# Fitting an antibody Fv to an HTH-like domain from Thalassospira marina

This site asks a binder to handle different kinds of chemistry in a small space. Its helices place methionines and aromatic rings close to charged side chains, while an adjoining loop of mostly small residues offers bare backbone. Covering the greasy surface is generally favorable, but polar groups buried along with it need partners to replace the water they lose.

The target is an HTH-like domain-containing protein from Thalassospira marina, or possibly one domain of it: MNERDLVNVLNEMYEGAASGEAAVMVHLFGIKYANQIKAADTSPSRLAKLSNVPDSYGVEINKGVNLSKFVSVK

The starting antibody Fv is: VH: EVQLQQSGAELVKPGASVKLSCTASGFTLQVFFTHWVKQRPEQGLEWIGRILQPFGMIKYDPKFQGKATITADTSSNTAYLQLSSLTSEDTAVYYCARNSLLAYWGQGTTLTVSS VL: DIVLTQSQKFMSTSVGDRVSVTCKASQNIGNYLAWYQQKPGQSPKALIYSATNRYSGVPDRFTGSGSGTDFTLTISNVQSEDLAEYFCQQSYNYVYTFGGGTKLEIK

The predicted pose of the binder on its target:
């Protein structure tokens, strides 16, 4: 997956979030796609900047990436 | 050009199973949710569920659990809806749609369940 | 489940008129509402998302309004090609539901 694919998935998960779950879905993106983010020449900060999420959500993506070492998504 | 091309009309007997297909062009199924929607004249539009591969993000309306199975094959860029134990209530047009907000729709597949 | 009620199943209007299609939610759904147009023999077409935002290519005579429980799709300067059924749909939770539809006839 390249940077553009990751931006599209991030937008899908963010825009498809139920009421009150936008940050949760961004965390789940970071958890699920941590390896793909690492393999693509990009970062949580850059993905947030290129997407429809608030730029500050780069922090939320990064939290998900850090959690991926310890958790998996059902 | 974003397109969702659905498989042709099906005429099947009660008790059988059927597998409907939805092939994407102009985009990959890896990056957008694919939804399935059932339409009957008296019941209107009913959302069945959605899928995003490769990580198995699948959700069903509880009314369709056990009836419907949604899968996707990213190598052929095709999503599938399998319906089991068919009855006359399964006679409908079935649509696939793309995006969390159902922005793009396929042309629909007519399924008729008849003795 | 979140029930969306479109109280008018049929509406009749004339070219040039202004018509309003209503949708009422069984609970507060914020702005998590979309509108779709389905012309006879065609698949649905997305018109409005987030209660008020038009998709690209949708004529500006289509206007979404409302929030919470009461939503309206207004068609100004109705055209003959607006002959269709109109559906609302909620995305407030992950199990999407649709309104029953409103068929618009053009005299």
């Amino acid at each position: 997956m390249n940077e553009r694919d990751l931006v599209n998935v991030l937008n899908e998960m963010y825009e498809g979030a139920a009421s009150g779950e936008a940050a949760v879905m961004v965390h789940l993106f970071g958890i699920k796609y941590a390896n793909q983010i690492k393999a693509a020449d990009t970062s949580p900060s850059r993905l947030a900047k290129l997407s429809n999420v608030p730029d500050s959500y780069g922090v939320e993506i990064n939290k998900g990436v850090n959690l991926s070492k310890f958790v998996s998504v059902k | 050009e974003v397109q969702l091309q659905q498989s042709g009309a099906e005429l099947v007997k009660p008790g059988a199973s059927v597998k409907l297909s939805c092939t994407a062009s102009g985009f990959t199924l890896q990056v957008f949710f694919t939804h399935w929607v059932k339409q009957r004249p008296e019941q209107g539009l009913e959302w069945i569920g959605r899928i995003l591969q490769p990580f198995g993000m699948i959700k069903y309306d509880p009314k369709f659990q056990g009836k419907a199975t949604i899968t996707a094959d990213t190598s052929s860029n095709t999503a599938y809806l399998q319906l089991s134990s068919l009855t006359s209530e399964d006679t409908a047009v079935y649509y696939c749609a793309r995006n969390s907000l159902l922005a793009y729709w396929g042309q629909g597949t007519t399924l008729t369940v008849s003795s | 489940d979140i029930v969306l009620t479109q109280s008018q199943k049929f509406m009749s209007t004339s070219v040039g008129d202004r018509v309003s299609v209503t949708c009422k939610a069984s609970q507060n759904i914020g702005n998590y509402l979309a509108w779709y147009q389905q012309k006879p023999g065609q698949s649905p077409k997305a018109l409005i998302y987030s209660a008020t935002n038009r998709y690209s290519g949708v004529p500006d005579r289509f206007t979404g309004s409302g929030s919470g429980t009461d939503f309206t799709l207004t068609i100004s300067n109705v055209q003959s090609e607006d002959l269709a059924e109109y559906f609302c749909q909620q995305s407030y939770n992950y199990v999407y539901t649709f309104g029953g539809g409103t068929k618009l006839e053009i005299k």

HC and LC mark the binder's heavy and light chains, and residues without either label belong to the target. Numbering runs sequentially along each chain and follows no antibody convention. All structures and effects here come from computation, and none from experiment. Each mutant is made from, and compared with, the best design so far, called the incumbent.

## LC Tyr94 to Val and LC Tyr96 to Phe

LC Tyr94, in CDR-L3, lies against Ala17, Ala18 and Glu21 of the target loop, hydrogen bonding to Glu21 and the Ala18 backbone. LC Tyr96 only grazes Gly16. Together the replacements are predicted to be severely damaging, and no reliable complex emerges. Valine's lack of a ring and hydroxyl may matter, but the effects of the two changes cannot be separated.

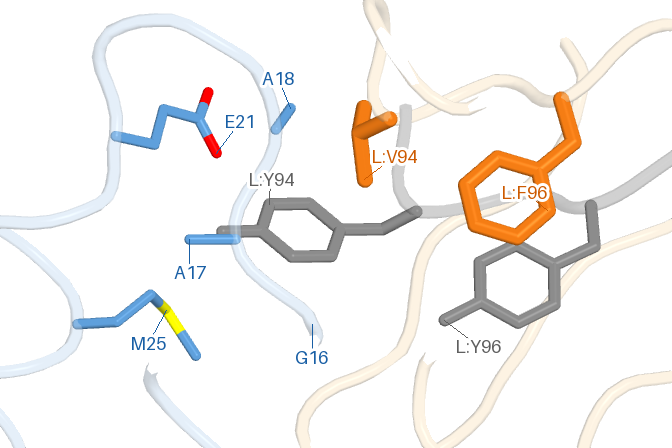
LC Tyr94 to Val and LC Tyr96 to Phe near Gly16, Ala18 and Glu21, with old side chains gray, new ones orange and target residues blue. Only one of the repeated predictions is pictured each time, with dashes for its possible hydrogen bonds; only those that persist from model to model count as bonds in the text.

## HC Phe33 to Tyr

HC Phe33, in CDR-H1, rests on Glu12 and hydrogen bonds to it through its own backbone. Adding a hydroxyl is predicted to diminish binding greatly. Tyrosine still touches Glu12 but loses the bond, and those from HC Phe55 to Lys32 and HC Ser100 to the Glu12 backbone also disappear. New contacts with Met13, Glu15 and Gly16 suggest that the interface shifts to accommodate the hydroxyl.

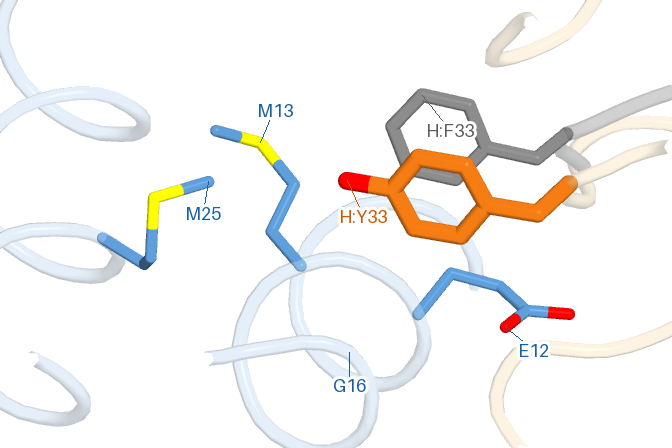
HC Phe33 to Tyr, shown with Glu12, Met13, Gly16 and Met25.

## HC Phe55 to Met

In CDR-H2, HC Phe55 contacts Tyr33 and Gln36, and its backbone hydrogen bonds to Lys32. Methionine is predicted to be advantageous, so this mutant becomes the incumbent. The contacts stay the same and do not explain the gain, though a flexible hydrophobic chain may settle more easily here than a rigid ring.

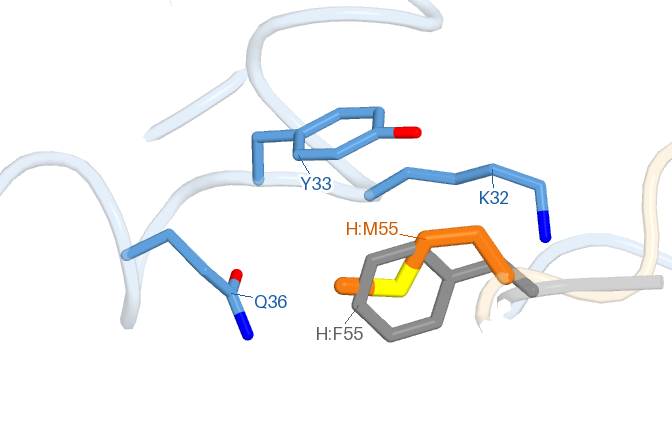
HC Phe55 to Met beside the target's Lys32, Tyr33 and Gln36.

## HC Met57 to Leu

HC Met57, also in CDR-H2, spans Met13, Lys32 and Tyr33. The replacement is predicted to diminish binding and is dropped. Leucine keeps Met13 and Lys32 but misses Tyr33, and contacts elsewhere with Gln36 and Glu12 lapse. Both side chains are hydrophobic, so leucine's shorter, branched shape is the likely difficulty.

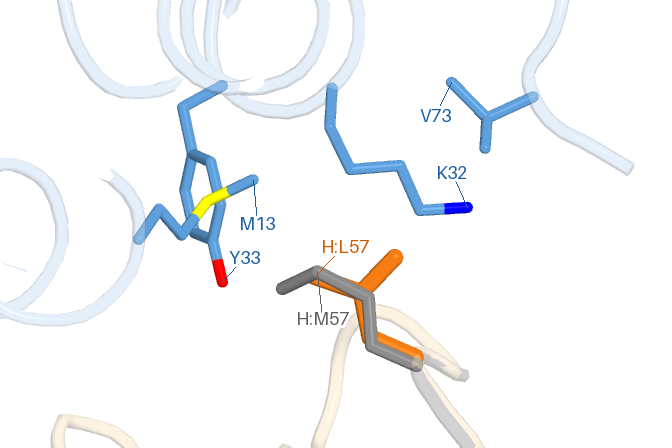
HC Met57 to Leu among Met13, Lys32, Tyr33 and Val73.

## HC Val31 to Ile

HC Val31 of CDR-H1 sits against the helical residues Asp5, Asn8 and Val9. Isoleucine, just one carbon larger, is predicted to be highly damaging. It retains Asp5 and Val9 but loses Asn8, which suggests a snug fit with little room for extra bulk.

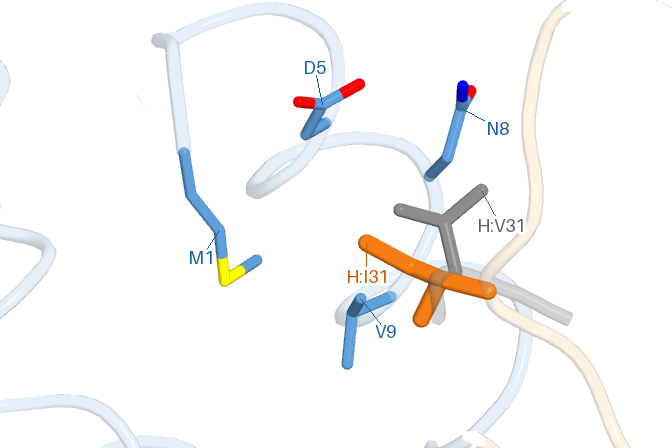
HC Val31 to Ile facing Met1, Asp5, Asn8 and Val9.

## HC Ser100 to Thr and LC Tyr32 to Gly

HC Ser100, in CDR-H3, hydrogen bonds to Glu12 through its backbone and also bonds to that residue's main chain. LC Tyr32, in CDR-L1, covers Ser19. The pair is predicted to diminish binding sharply, leaving no dependable binding arrangement. Crowding by threonine's methyl group, removal of the tyrosine ring, or both could be responsible.

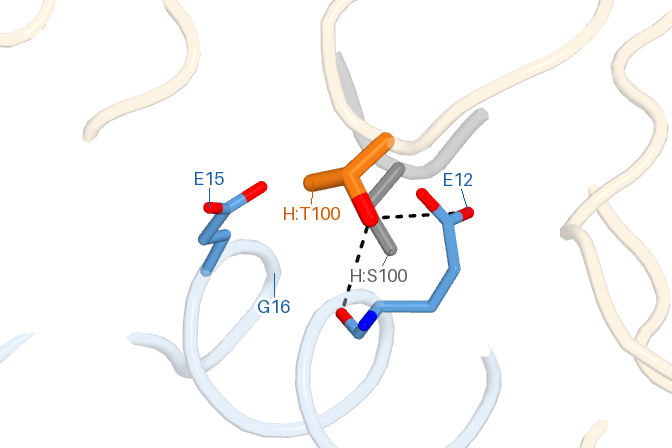
HC Ser100 to Thr near Glu12, Glu15 and Gly16.

## LC Tyr32 to Leu

Here LC Tyr32, which lies over Ser19, changes alone. Leucine is predicted to be damaging. It still reaches Ser19, while HC Met55 loses touch with Gln36. These contacts explain little, although a flat ring may cover the loop better than a branched chain.

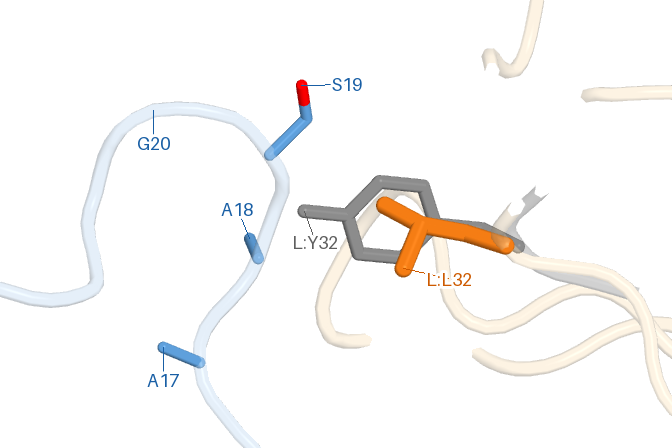
LC Tyr32 to Leu beside the target loop from Ala17 to Gly20.

## LC Tyr94 to Asn

LC Tyr94 combines packing along Ala17, Ala18 and Glu21 with hydrogen bonds to the latter two. Shortening it to asparagine is predicted to diminish binding. The Glu21 bond survives, but the packing and the Ala18 backbone bond go, as does the HC Met55 contact with Gln36. A small polar group apparently does only part of tyrosine's job.

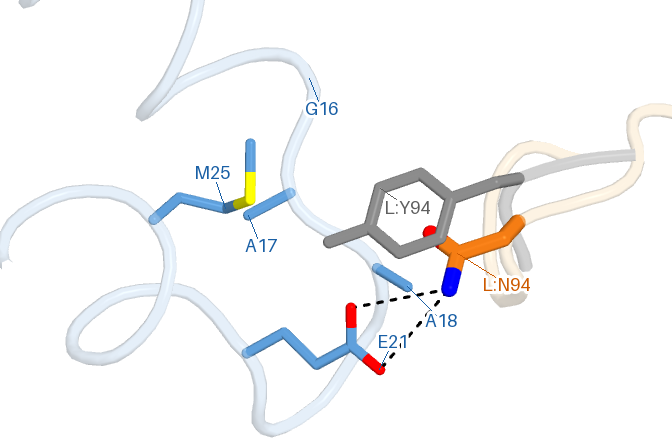
LC Tyr94 to Asn with Ala17, Ala18, Glu21 and Met25.

## HC Phe33 to Tyr alongside HC Met55

The replacement of HC Phe33, a packing and hydrogen-bonding partner of Glu12, recurs in an incumbent that carries HC Met55. It is again predicted to be damaging, though by a smaller margin. Tyrosine touches Glu12 without the backbone bond, and HC Asn99 stops packing there. Losing the same bond in both backgrounds suggests that the hydroxyl displaces the backbone.

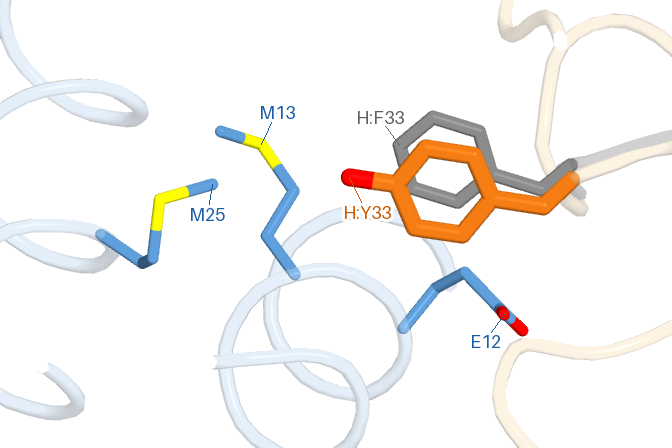
HC Phe33 to Tyr near Glu12, Met13 and Met25.

## HC Phe32 to Gln and LC Tyr32 to Asn

HC Phe32 of CDR-H1 lies across Asn8 and Glu12, while LC Tyr32 meets Ser19. Exchanging both rings for amides is predicted to be very damaging, and the binder cannot be placed with confidence. Polar target residues may still be best covered by a broad ring, though neither change is isolated here.

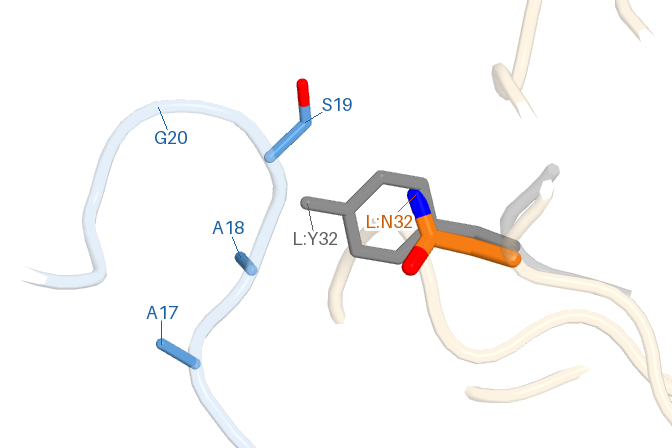
LC Tyr32 to Asn near Ala17 through Gly20, with the mutant superimposed on the incumbent's pose.

## HC Phe32 to Trp

This replacement enlarges the ring that HC Phe32 lays on Asn8 and Glu12. It is predicted to diminish binding drastically, with no trustworthy structure to inspect. Being aromatic seems insufficient, and the larger indole may simply not fit.

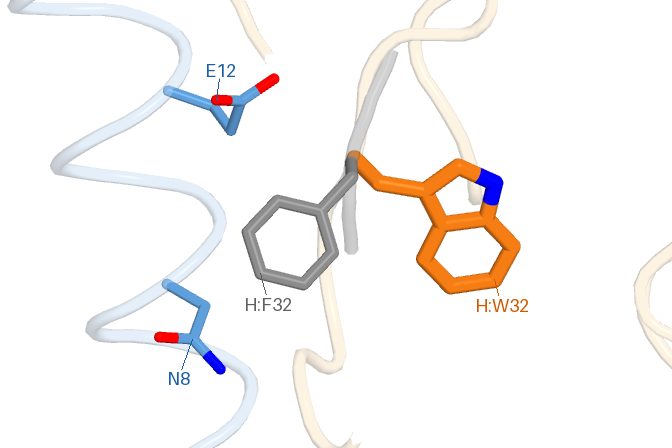
HC Phe32 to Trp beside Asn8 and Glu12, with the mutant overlaid on the incumbent's pose.

## HC Phe33 to Val

HC Phe33, which both touches and bonds to Glu12, now becomes small and branched. Valine is predicted to be severely damaging, and the complex is too uncertain to assign contacts. Taken with the tyrosine mutants, this suggests a need for phenylalanine's particular size and shape.

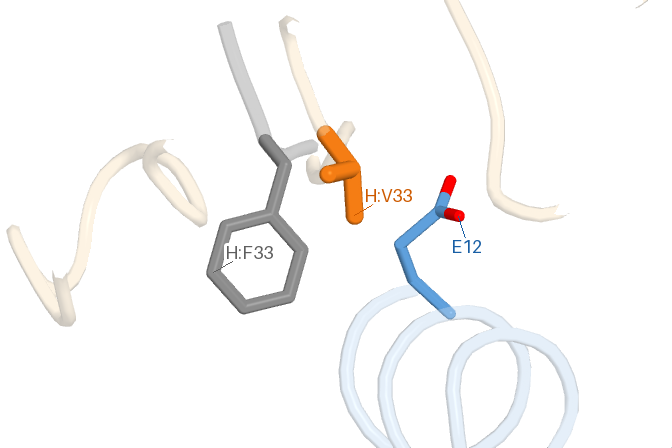
HC Phe33 to Val next to Glu12.

## HC Ser100 to Gly

HC Ser100, hydrogen bonded to Glu12, loses its side chain altogether. This is predicted to diminish binding greatly, and no credible docking geometry results. Glycine removes the hydroxyl and frees the backbone, either of which could unsettle CDR-H3.

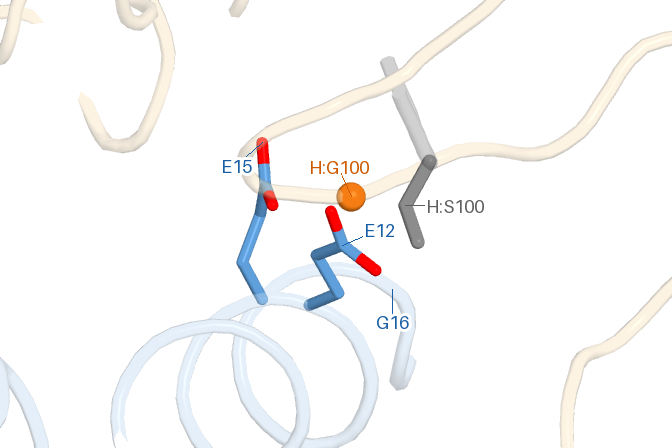
HC Ser100 to Gly with Glu12, Glu15 and Gly16.

## LC Tyr92 to Arg

LC Tyr92 of CDR-L3 leans on Ser19, and their backbones share a hydrogen bond. Arginine is predicted to be tolerated, with essentially no change, so the incumbent stays. Both interactions persist, plausibly because a bond between backbones asks little of the side chain.

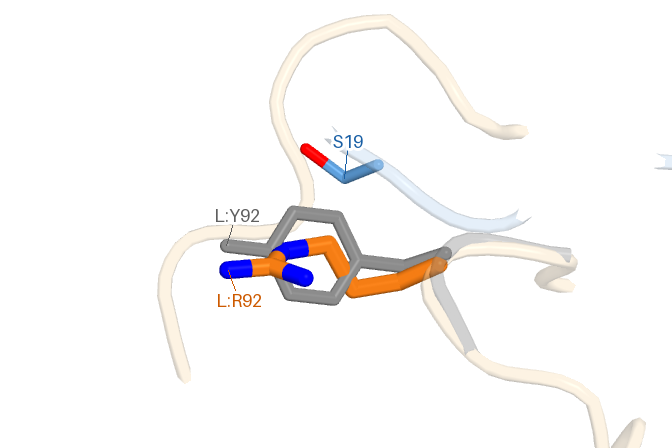
LC Tyr92 to Arg beside Ser19.

## HC Asn99 to Gly and HC Leu101 to Arg

In the incumbent's CDR-H3, HC Asn99 contacts and hydrogen bonds to Glu12, whereas HC Leu101 hardly reaches Glu15. The combination is predicted to boost binding, and both replacements are carried forward.

HC Arg101 lies along Glu15 and forms a salt bridge with it, and HC Ser100 now touches Glu15 too. HC Gly99 only brushes Glu12, and HC Met55 leaves Gln36. Charge pairing is an attractive explanation, but glycine may also help the loop adjust, and neither replacement is tested alone.

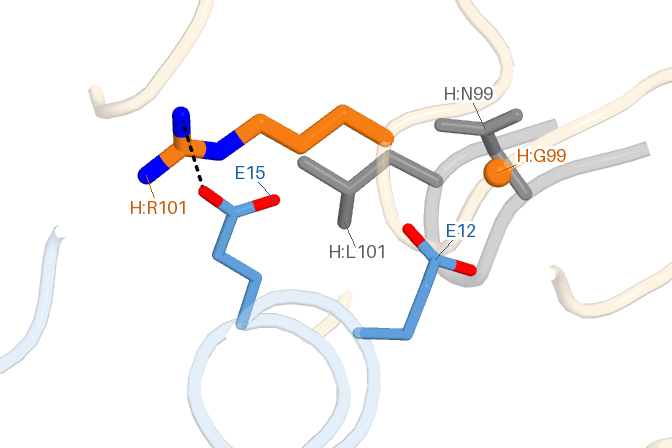
HC Asn99 to Gly and HC Leu101 to Arg opposite Glu12 and Glu15.

## HC Phe32 to Lys and HC Gly99 to Tyr

HC Phe32 covers Asn8 and Glu12, and HC Gly99 makes only glancing contact with Glu12. This mutant is predicted to be highly damaging. Tyrosine rests on Glu12, but lysine scarcely reaches it. HC Val31 loses Asp5 and Asn8, and HC Ser100 loses its bond to the Glu12 backbone, while new contacts form elsewhere with Asn8 and Gly16. Removing one ring and adding another may reseat the binder on the helix, and a positive charge probably helps little unless it meets its partner.

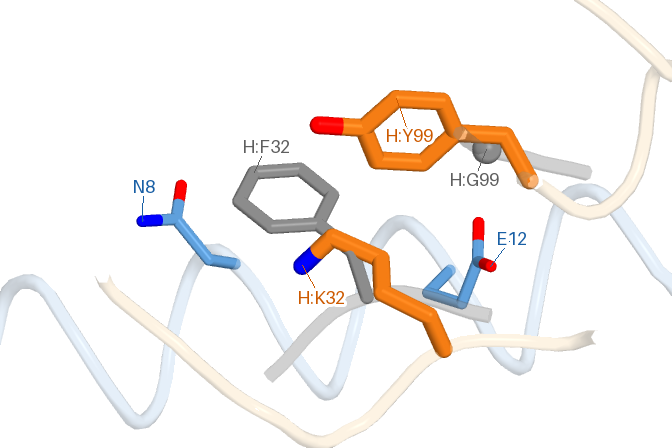
HC Phe32 to Lys and HC Gly99 to Tyr around Asn8 and Glu12.

## HC Pro54 to Ala

HC Pro54, in CDR-H2, just skims Lys32. Alanine is predicted to be advantageous and enters the incumbent. Its backbone hydrogen bonds to the target's Tyr33, while HC Met55 gains Val9, HC Leu52 gains Met13 and HC Val31 gains Met1. HC Ser100 gives up its bond to the Glu12 backbone, so that bond appears dispensable. Proline restricts the backbone and lacks an amide hydrogen, and removing it may let the loop settle closer to the helices.

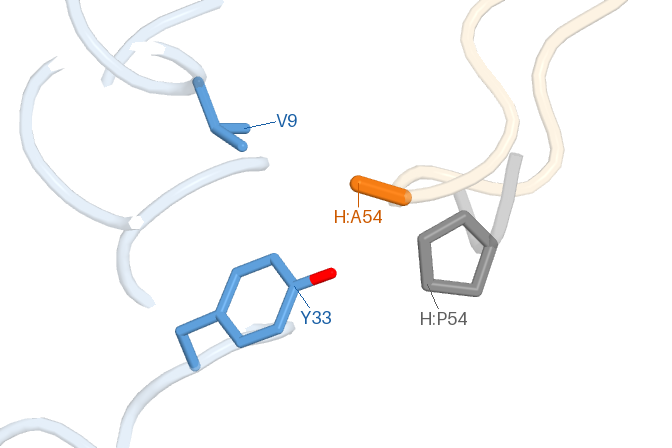
HC Pro54 to Ala near the target's Val9 and Tyr33.

## The design with HC Ala54, Met55, Gly99 and Arg101

The last incumbent is the best design overall: VH: EVQLQQSGAELVKPGASVKLSCTASGFTLQVFFTHWVKQRPEQGLEWIGRILQAMGMIKYDPKFQGKATITADTSSNTAYLQLSSLTSEDTAVYYCARGSRLAYWGQGTTLTVSS VL: DIVLTQSQKFMSTSVGDRVSVTCKASQNIGNYLAWYQQKPGQSPKALIYSATNRYSGVPDRFTGSGSGTDFTLTISNVQSEDLAEYFCQQSYNYVYTFGGGTKLEIK

It carries HC Pro54 to Ala, HC Phe55 to Met, HC Asn99 to Gly and HC Leu101 to Arg, with the light chain unchanged. Together these are predicted to boost binding greatly over the start, and the interface is modelled with confidence.

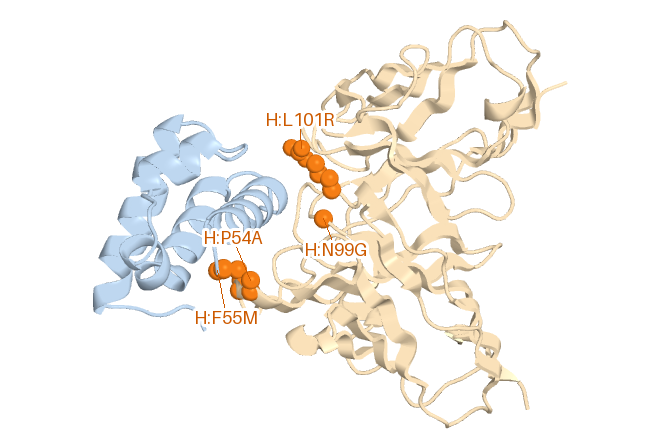
The whole final complex, with the target pale blue, the binder pale orange and side chains that differ from the start as orange spheres.

## What this target wants from a binder

On the hydrophobic helical patch, the predictions favor flexible, unbranched side chains. In the final model HC Met55 nestles among Val9, Met13, Leu28, Phe29, Lys32 and Tyr33, while HC Met57 meets Met13 and Met25. Methionine is preferred to phenylalanine at the former position and to leucine at the latter. Beside them, HC Ala54 offers Tyr33 a backbone hydrogen bond that proline does not make.

Along the acidic stretch from Asp5 to Glu15, the predictions favor closely matched shapes at HC Val31, Phe32 and Phe33, where even a somewhat larger relative is best avoided. HC Ser100, which ends up hydrogen bonded to Glu12 and Glu15, is worth keeping. Positive charge is favored at HC Arg101, where it reaches Glu15, at least when accompanied by HC Gly99.

At the target loop, the predictions favor LC Tyr94, which supplies both packing and hydrogen bonds, and the ring of LC Tyr32 over Ser19. Smaller side chains fare worse at both, whereas LC position 92 accepts either tyrosine or arginine with its backbone bond intact.